Side-chain changes in a nanobody modelled against the copper chaperone CopZ

The surface that the nanobody covered on CopZ, a copper chaperone from Micrococcales, consisted mainly of beta strands and adjoining loops, with small hydrophobic side chains set among polar and charged ones. All structures and binding outcomes here were computed predictions, not measurements.

Target sequence: MTTVTTLNVTGMTCGHCASAVTSELKALDDVQDVSVELHAGGTSRVAVVSKLPLTEAPLRDAVDEAGYAVESVEVLENAVAAESSAQAPARQATHTLPIVEK

Starting nanobody sequence: QVQLVESGGGLVQPGGRLRLSCAASGFTSPPLVMQWYRQSPGTERELVAAIFSGSGRIDYGDSVKGRFTISRDNAKTTVYLEMNSLKPEDTATYYCSAITFYGPYWGRGTQVTVSS

Co-folded model of the target and the binder:
């Protein structure tokens, strides 16, 4: 349903760097969104959000085109499958919430 | 500890409106995507709406387009679902979901019942 590909990128130092990486990644097919968590002087995280899993090579090429290096790639597929961190055990609806009248 | 708390559900008449809220807390970094899903008994969980942090892109499920609006308060990482022109078919448990670098998180859900 939703796939997040995390690119761990070195060499980014400022917002212009983040914008350049974002622009190159957004130009790729099937990319829904890109978010950058900038860590100047270290390894920054770039999240590429898509419906389907993406091929790693175009992602690395896009970051390289922006002038930076991908240190590693991590993929989180099928958000529902990551139960150890996400799923609430009791999913029952309750009707104790306030009733709203028009 | 990460929490997503939905509120604003209730009983409403057909044609009515409700606003759901999802308060996110305990995140070490802002969520990448905030989503609303819904599920009726005997059905699969259905995407209702999504809002993406990077571009602000918004997606809606086909059955709610034009009637529902997702929005967020960036300062509080709170996400809203404004539901207008409600139909009995919208009756479901509505779940908030947040997708982060570390995986998805889900709220416990809030019940919306549309009945005359």
């Amino acid at each position: 349903m939703t796939t997040v590909t995390t690119l761990n990128v070195t060499g980014m130092t400022c917002g212009h760097c983040a914008s350049a990486v974002t622009s190159e990644l957004k130009a790729l097919d099937d990319v829904q969104d890109v978010s950058v968590e900038l860590h100047a002087g270290g390894t920054s995280r770039v999240a590429v959000v898509s419906k389907l899993p993406l091929t790693e090579a175009p992602l690395r090429d896009a970051v390289d085109e922006a002038g930076y290096a991908v240190e590693s790639v991590e993929v989180l597929e099928n958000a529902v499958a990551a139960e150890s961190s996400a799923q609430a055990p009791a999913r029952q609806a309750t009707h104790t919430l306030p009733i709203v009248e028009k | 500890q990460v929490q997503l708390v939905e509120s604003g559900g209730g009983l409403v008449q057909p044609g009515g409106r409700l606003r759901l809220s999802c308060a996110a807390s305990g995140f070490t970094s802002p969520p990448l995507v905030m989503q609303w899903y819904r599920q009726s008994p005997g059905t699969e969980r259905e995407l209702v709406a999504a809002i993406f942090s990077g571009s602000g892109r918004i997606d809606y499920g086909d059955s709610v387009k034009g009637r529902f609006t997702i929005s967020r308060d960036n300062a509080k990482t709170t996400v809203y679902l404004e539901m207008n022109s409600l139909k009995p078919e919208d009756t479901a448990t509505y779940y908030c979901s947040a997708i982060t670098f570390y995986g998805p998180y889900w709220g416990r859900g809030t019940q919306v019942t549309v009945s005359s």

Residues were numbered sequentially along each chain, without an antibody numbering scheme. Each round altered the parent sequence, meaning the best design up to that point, and was compared with it. Changes were carried forward only where stated.

In round 1, F101E in CDR3 moved predicted binding downward. The binder's F101 had rested against target T6, E37, R45 and A47, whereas the variant could not be placed reliably. Glutamate probably suited the site poorly because it removed a broad nonpolar face and brought negative charge near target E37.

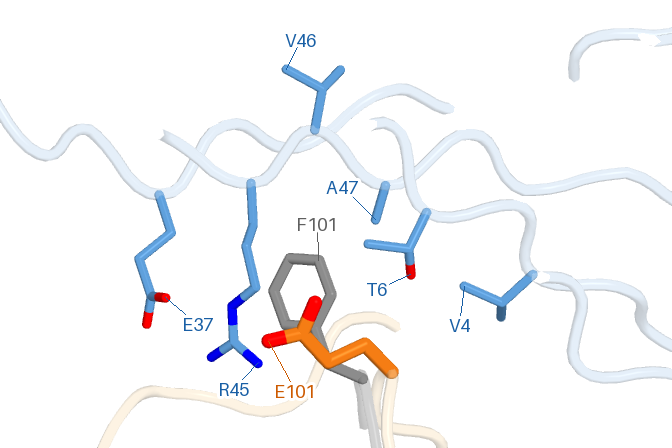
F101E overlaid on the earlier pose near target T6, E37, R45 and A47, with the old side chain gray, the new one orange and target residues blue. Only one of the repeated predictions is pictured each time, with dashes for its possible hydrogen bonds; the text goes by what most predictions agree on, which may be fewer bonds.

In round 2, the binder with Y105E in CDR3 was predicted to underperform the parent sequence. The tyrosine had only grazed target A86, and the variant had no dependable binding geometry. So marginal a contact did not explain the loss.

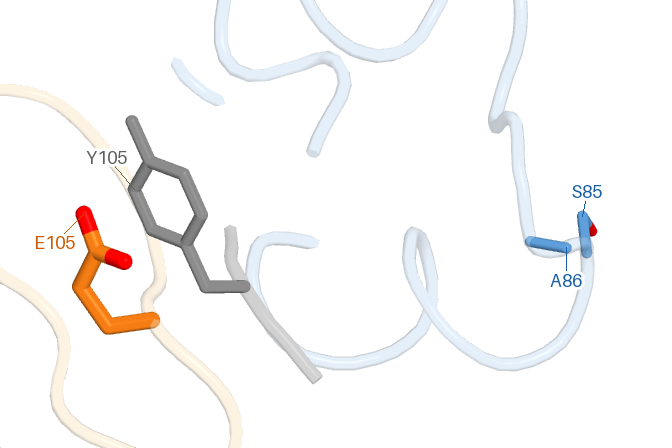
Y105E near target S85 and A86.

In round 3, I99H in CDR3 was predicted to reduce affinity. Isoleucine had contacted target T2, while histidine met V4 and N78 in a shifted pose. Binder W106 gained contact with target N78, but binder V33 lost target V49. The polar imidazole may have been a poor partner for the nonpolar surface around target V4.

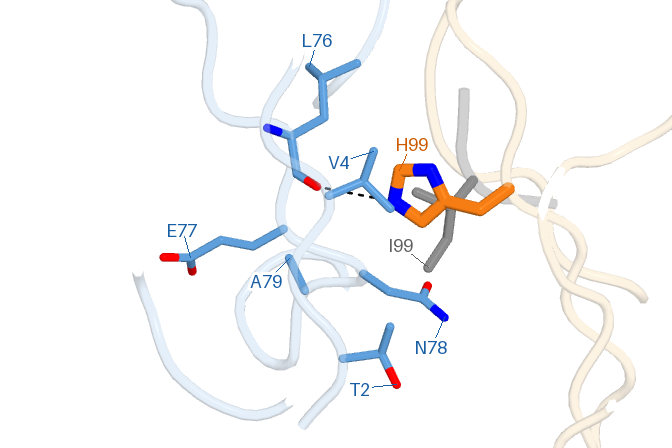
I99H with target T2, V4 and N78.

In round 4, S55N in CDR2 sent modelled binding sharply downward. Serine had hydrogen-bonded to target D33 through both backbone and side chain, and no convincing complex emerged with asparagine. The longer amide presumably could not reproduce that close arrangement.

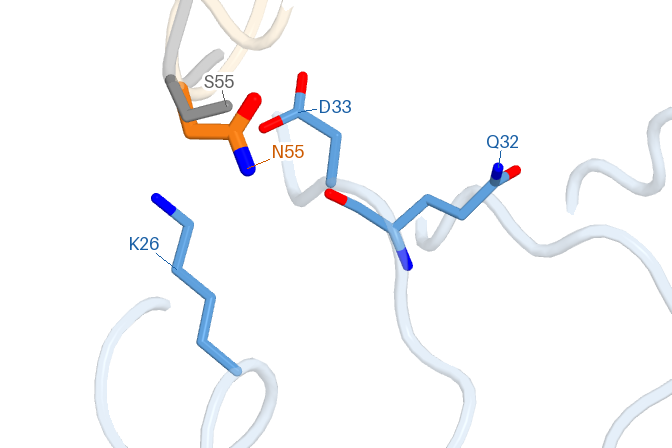
S55N overlaid on the earlier pose near target K26, Q32 and D33.

In round 5, the binder carrying R57H in CDR2 fell short of the parent sequence in predicted binding. Arginine had lain against target Q32, which the shorter histidine may have been unable to reach, although the variant's placement was too uncertain to tell.

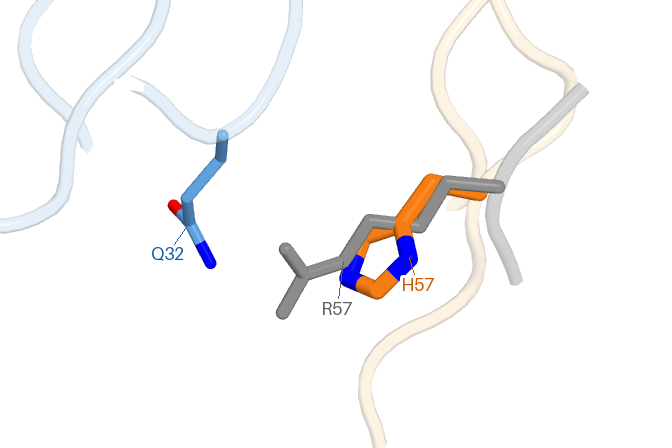
R57H beside target Q32.

In round 6, G54A in CDR2 and P104G in CDR3 together were predicted to enhance affinity, and both were carried forward. Binder G54 had made backbone hydrogen bonds to target D33 and S35; alanine kept the D33 bond and rested against S35. Binder P104 had skimmed target L76 and A79, whereas glycine, which has the amide hydrogen that proline lacks, bonded backbone to backbone with A79. The pose shifted, bringing binder Y37, I99 and W106 onto target V80. Neither change was tested alone, so the gain belonged to the pair.

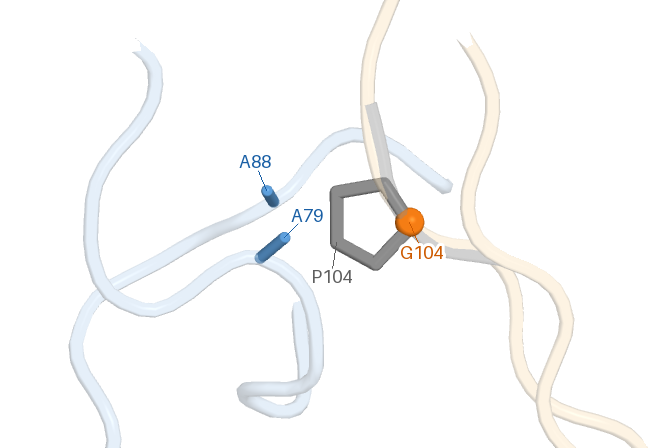
P104G near target A79 and A88, with the old binder overlaid on the new pose.

In round 7, A54D in CDR2 lowered predicted binding steeply. Alanine's hydrogen bond to target D33 and contact with S35 gave way to an unresolved pose. A carboxylate so near target D33 was probably repelled, and may also have crowded a spot that accommodated glycine or alanine.

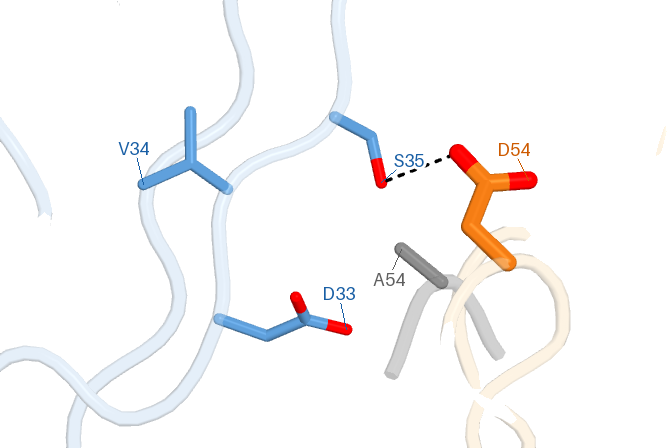
A54D with target D33, V34 and S35.

In round 8, the binder with I99F in CDR3 was predicted to outbind the parent sequence and replaced it. Isoleucine had touched target T2, A79 and V80; phenylalanine spanned T2, V4, L76, E77 and N78. As the pose shifted, binder F101 reached target S35 and V36, and binder Y102 hydrogen-bonded to target E37. Binder L32, Y37 and R57 lost target V4, V80 and Q32, respectively. A large nonpolar ring appeared to suit target V4 and L76 better than isoleucine or the earlier histidine.

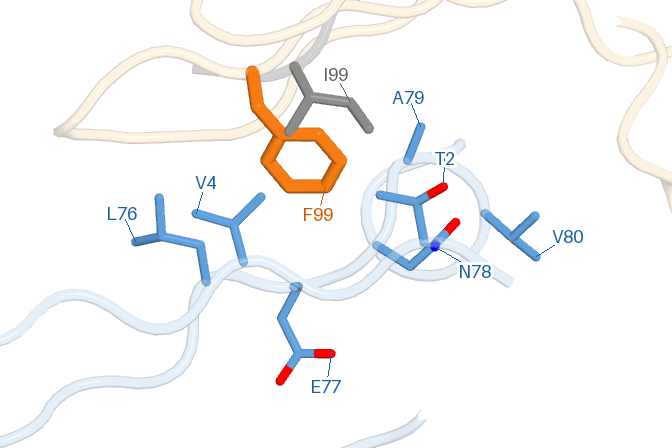
I99F among target T2, V4, L76, E77 and N78.

In round 9, G103A in CDR3 was predicted to preserve affinity, and the parent sequence stood. Glycine had brushed target L76, and alanine only brushed L76 and E77. A methyl group was apparently tolerated but added little.

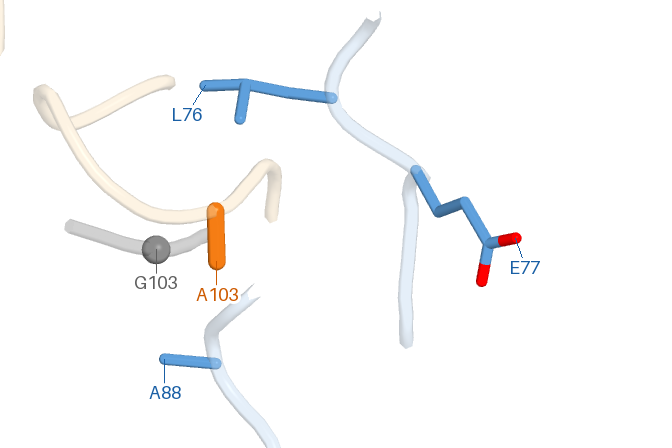
G103A near target L76 and E77.

In round 10, G103M moved predicted binding upward and was retained. In place of glycine's faint contact with target L76, methionine settled against A79. Its long, flexible side chain probably reached surface that alanine could not.

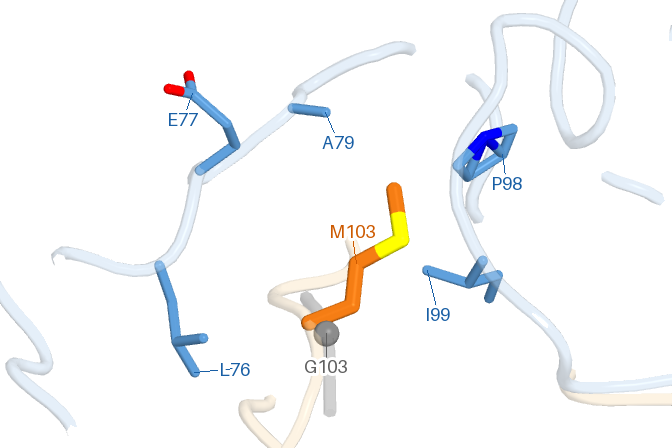
G103M with target L76, E77 and A79.

In round 11, the binder with R57G in CDR2 roughly matched the parent sequence in the model and was not adopted. Arginine, no longer resting on target Q32 as in round 5, sat near the like-charged target K51. Glycine made no lasting contact, and binder W106 lost target N78. Relief of repulsion may have offset that loss.

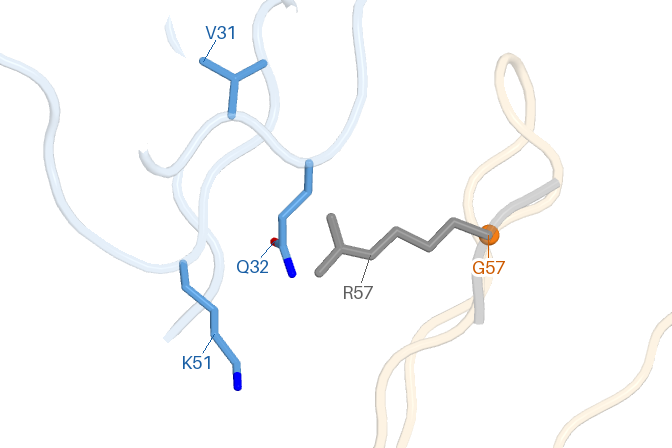
R57G near target V31, Q32 and K51.

In round 12, F101W in CDR3 was predicted to reduce affinity greatly. Phenylalanine had covered target S35, V36, E37, R45 and A47, with a backbone hydrogen bond to R45. Tryptophan reached T6 and V46 but gave up V36 and that bond. The shifted pose brought binder L32 onto target V4, A47 and V49, while binder Q35 and Y37 lost interactions with target T2 and binder Y102 lost its bond to target E37. The larger ring seemed to fit only by displacing the binder.

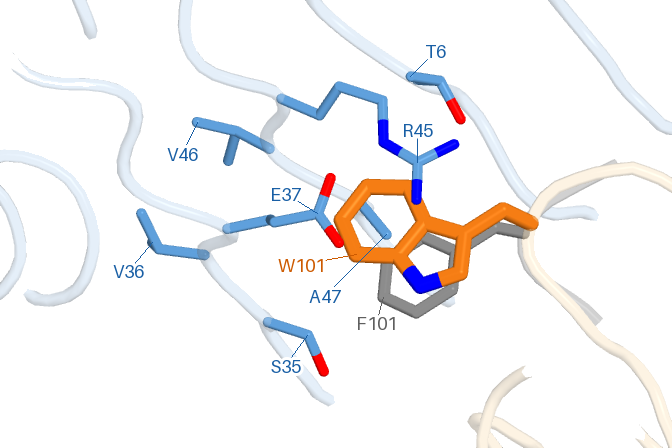
F101W with target T6, S35, E37, R45, V46 and A47.

In round 13, L32P in CDR1 combined with S55Y in CDR2 drove modelled binding far downward. Binder L32 had lightly touched target V4, D33, S35 and A47, and binder S55 had hydrogen-bonded to target D33. The variant found no credible pose. Loss of the serine fitted round 4, but proline could also have distorted CDR1, and the effects were not separated.

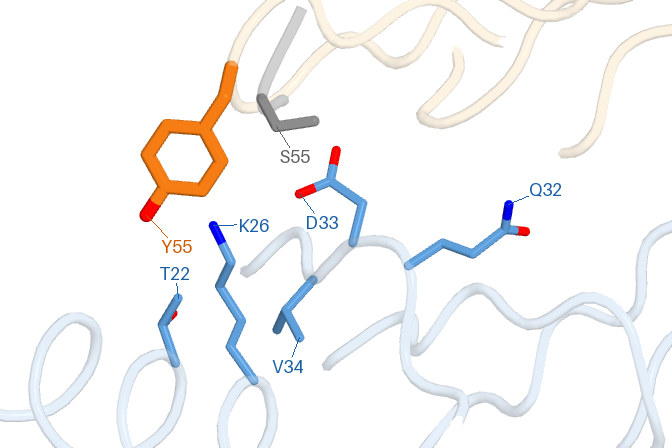
S55Y near target K26, Q32, D33 and V34.

In round 14, the binder with F101N in CDR3 was predicted to underperform the parent sequence by a wide margin. Phenylalanine's broad contact and backbone bond gave way to glancing approaches to target V4, T6, R45, A47 and L76. The pose shifted, with the same gains and losses elsewhere as for tryptophan. Taken with glutamate and tryptophan, this suggested that the site required both the size and the nonpolar character of phenylalanine.

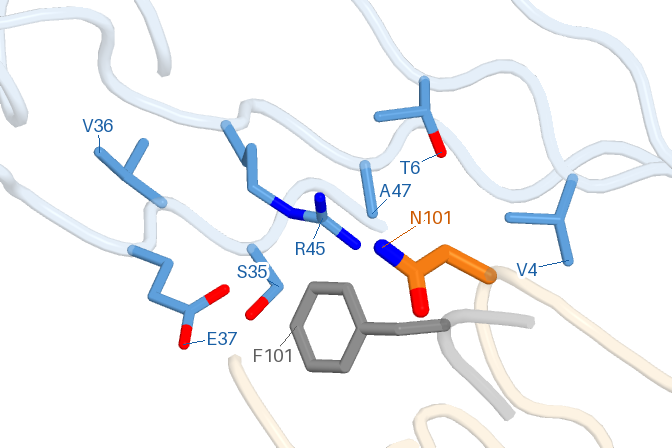
F101N with target V4, T6, R45 and A47.

In round 15, Q35R in CDR1 was predicted to weaken affinity severely. Glutamine had lain against target T2 and hydrogen-bonded to it, while the arginine variant could not be docked with confidence. A longer, charged side chain probably did not fit this close polar contact.

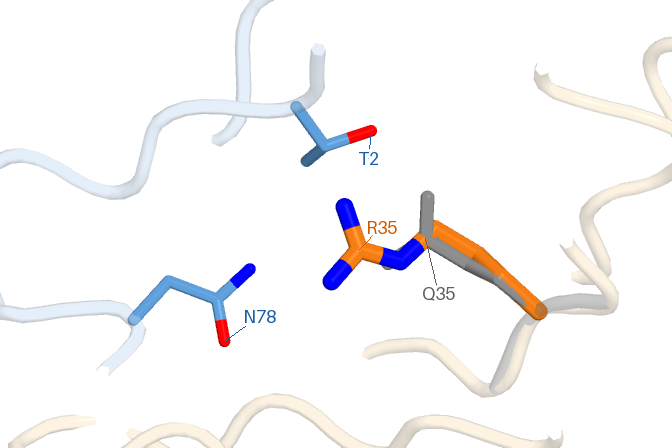
Q35R overlaid on the earlier pose near target T2 and N78.

In round 16, P31I in CDR1 raised predicted binding and entered the parent sequence. Neither proline nor isoleucine made a persistent target contact, but the neighbouring binder L32 gained contact with target S35. Removing proline may have let the loop settle differently, an indirect effect that the contacts could not establish.

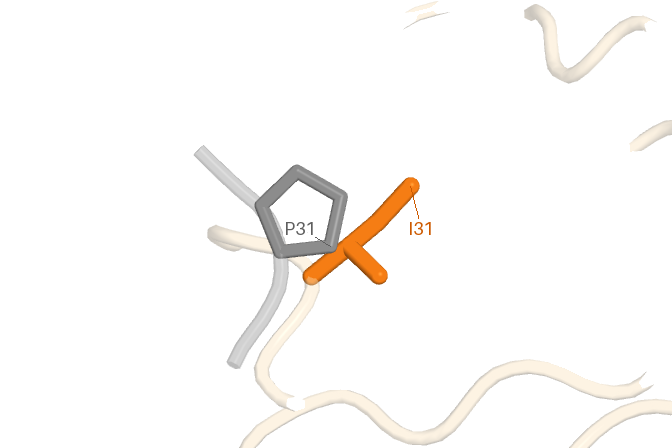
P31I, with no target residue close enough to be drawn.

In round 17, the binder with F52H in CDR2 and F99V in CDR3 fell far behind the parent sequence in predicted binding. Histidine kept binder F52's contacts with target Q32 and D33 but lost V49. Valine touched target T2 and A79 instead of the V4, L76 and N78 covered by binder F99. The pose shifted, and binder L4, L32 and Q35 lost contacts with target A81, S35 and T2, respectively. Both changes shrank hydrophobic surface, but neither could be blamed individually.

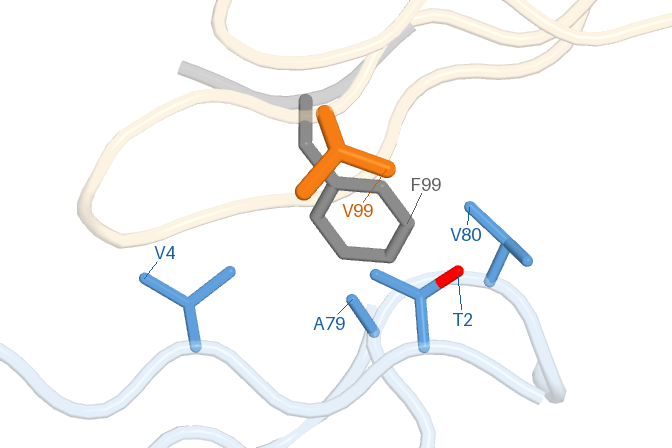
F99V near target T2, V4, A79 and V80, with the old binder overlaid on the new pose.

In round 18, F52A in CDR2 was predicted to cut affinity substantially. Of the phenylalanine's target partners Q32, D33 and V49, alanine retained only D33. In the shifted pose, binder R57 and D59 met target Q32 and K51, but binder L4 and Y105 left target A81 and binder L32 left target S35. The ring had probably helped to hold the binder's orientation.

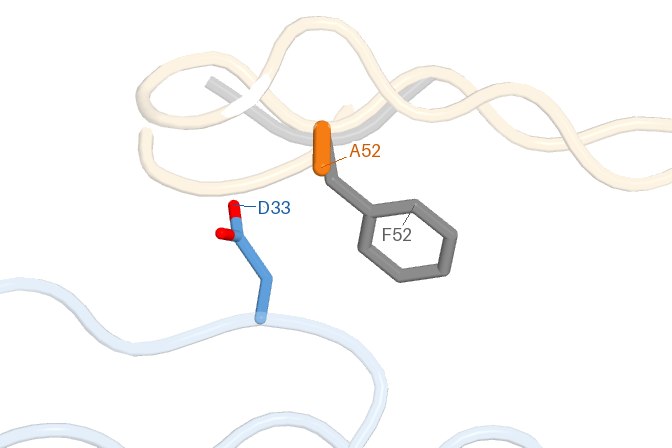
F52A beside target D33, with the old binder overlaid on the new pose.

In round 19, F52N moved predicted binding downward. Asparagine likewise kept only target D33, and the pose shifted. Binder R57 and D59 made the same gains as with alanine, and binder W106 met target A79, but binder L4 and L32 again lost their partners and binder Y37 lost a hydrogen bond to target T2. Every replacement at position 52 had forfeited target V49, suggesting a need for hydrophobic reach. The contacts did not clearly explain why asparagine cost less than alanine.

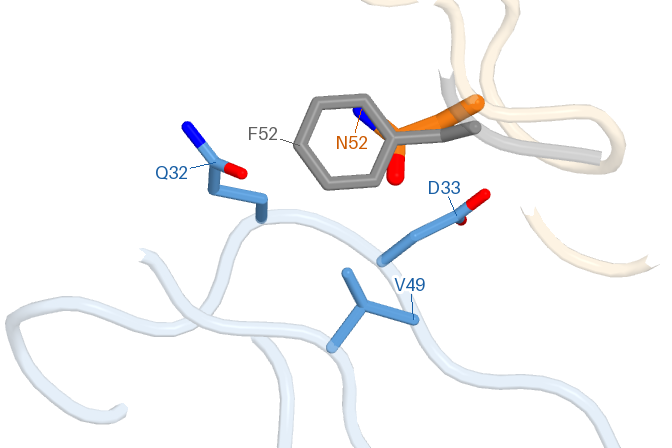
F52N with target Q32, D33 and V49.

The best design overall was that of round 16, carrying P31I, G54A, I99F, G103M and P104G. It was predicted to bind far better than the starting nanobody, with a confidently modelled interface.

Final nanobody sequence: QVQLVESGGGLVQPGGRLRLSCAASGFTSPILVMQWYRQSPGTERELVAAIFSASGRIDYGDSVKGRFTISRDNAKTTVYLEMNSLKPEDTATYYCSAFTFYMGYWGRGTQVTVSS

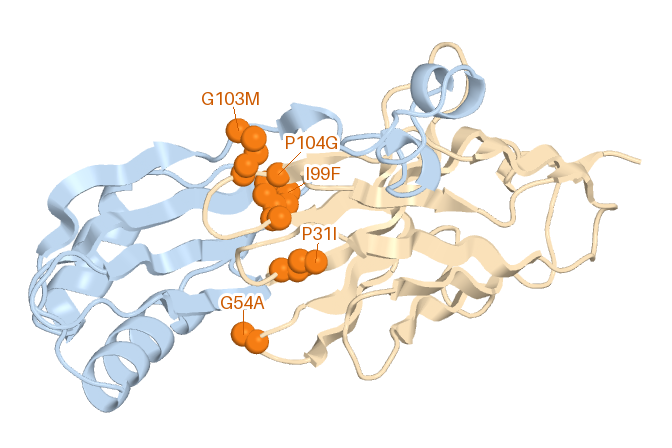
The whole final complex, with the target pale blue, the binder pale orange and side chains that differ from the start as orange spheres.

The predictions favored phenylalanine at three binder positions: 52 over target Q32, D33 and V49; 99 over target V4, L76 and N78; and 101 over target S35 to E37, R45 and A47. Around these, they favored compact residues at binder 54 and 55 for hydrogen bonding to target D33, and glutamine at binder 35 against target T2. A long side chain was preferred at binder 103, where methionine finally rested on target E77. Binder G104, introduced as one of a pair, joined W106 in backbone bonding along target E77 to A81. Isoleucine was preferred to proline at binder 31, apparently indirectly.

The predictions disfavored acidic residues at binder 54, 101 and 105, a bulkier residue at 55, arginine at 35, histidine at 57 and 99 in the early poses, and smaller or more polar replacements for the phenylalanines. Extra size was no general remedy, since tryptophan at 101 was also disfavored. Overall, the modelled target preferred closely fitted nonpolar rings that left the surrounding hydrogen bonds intact.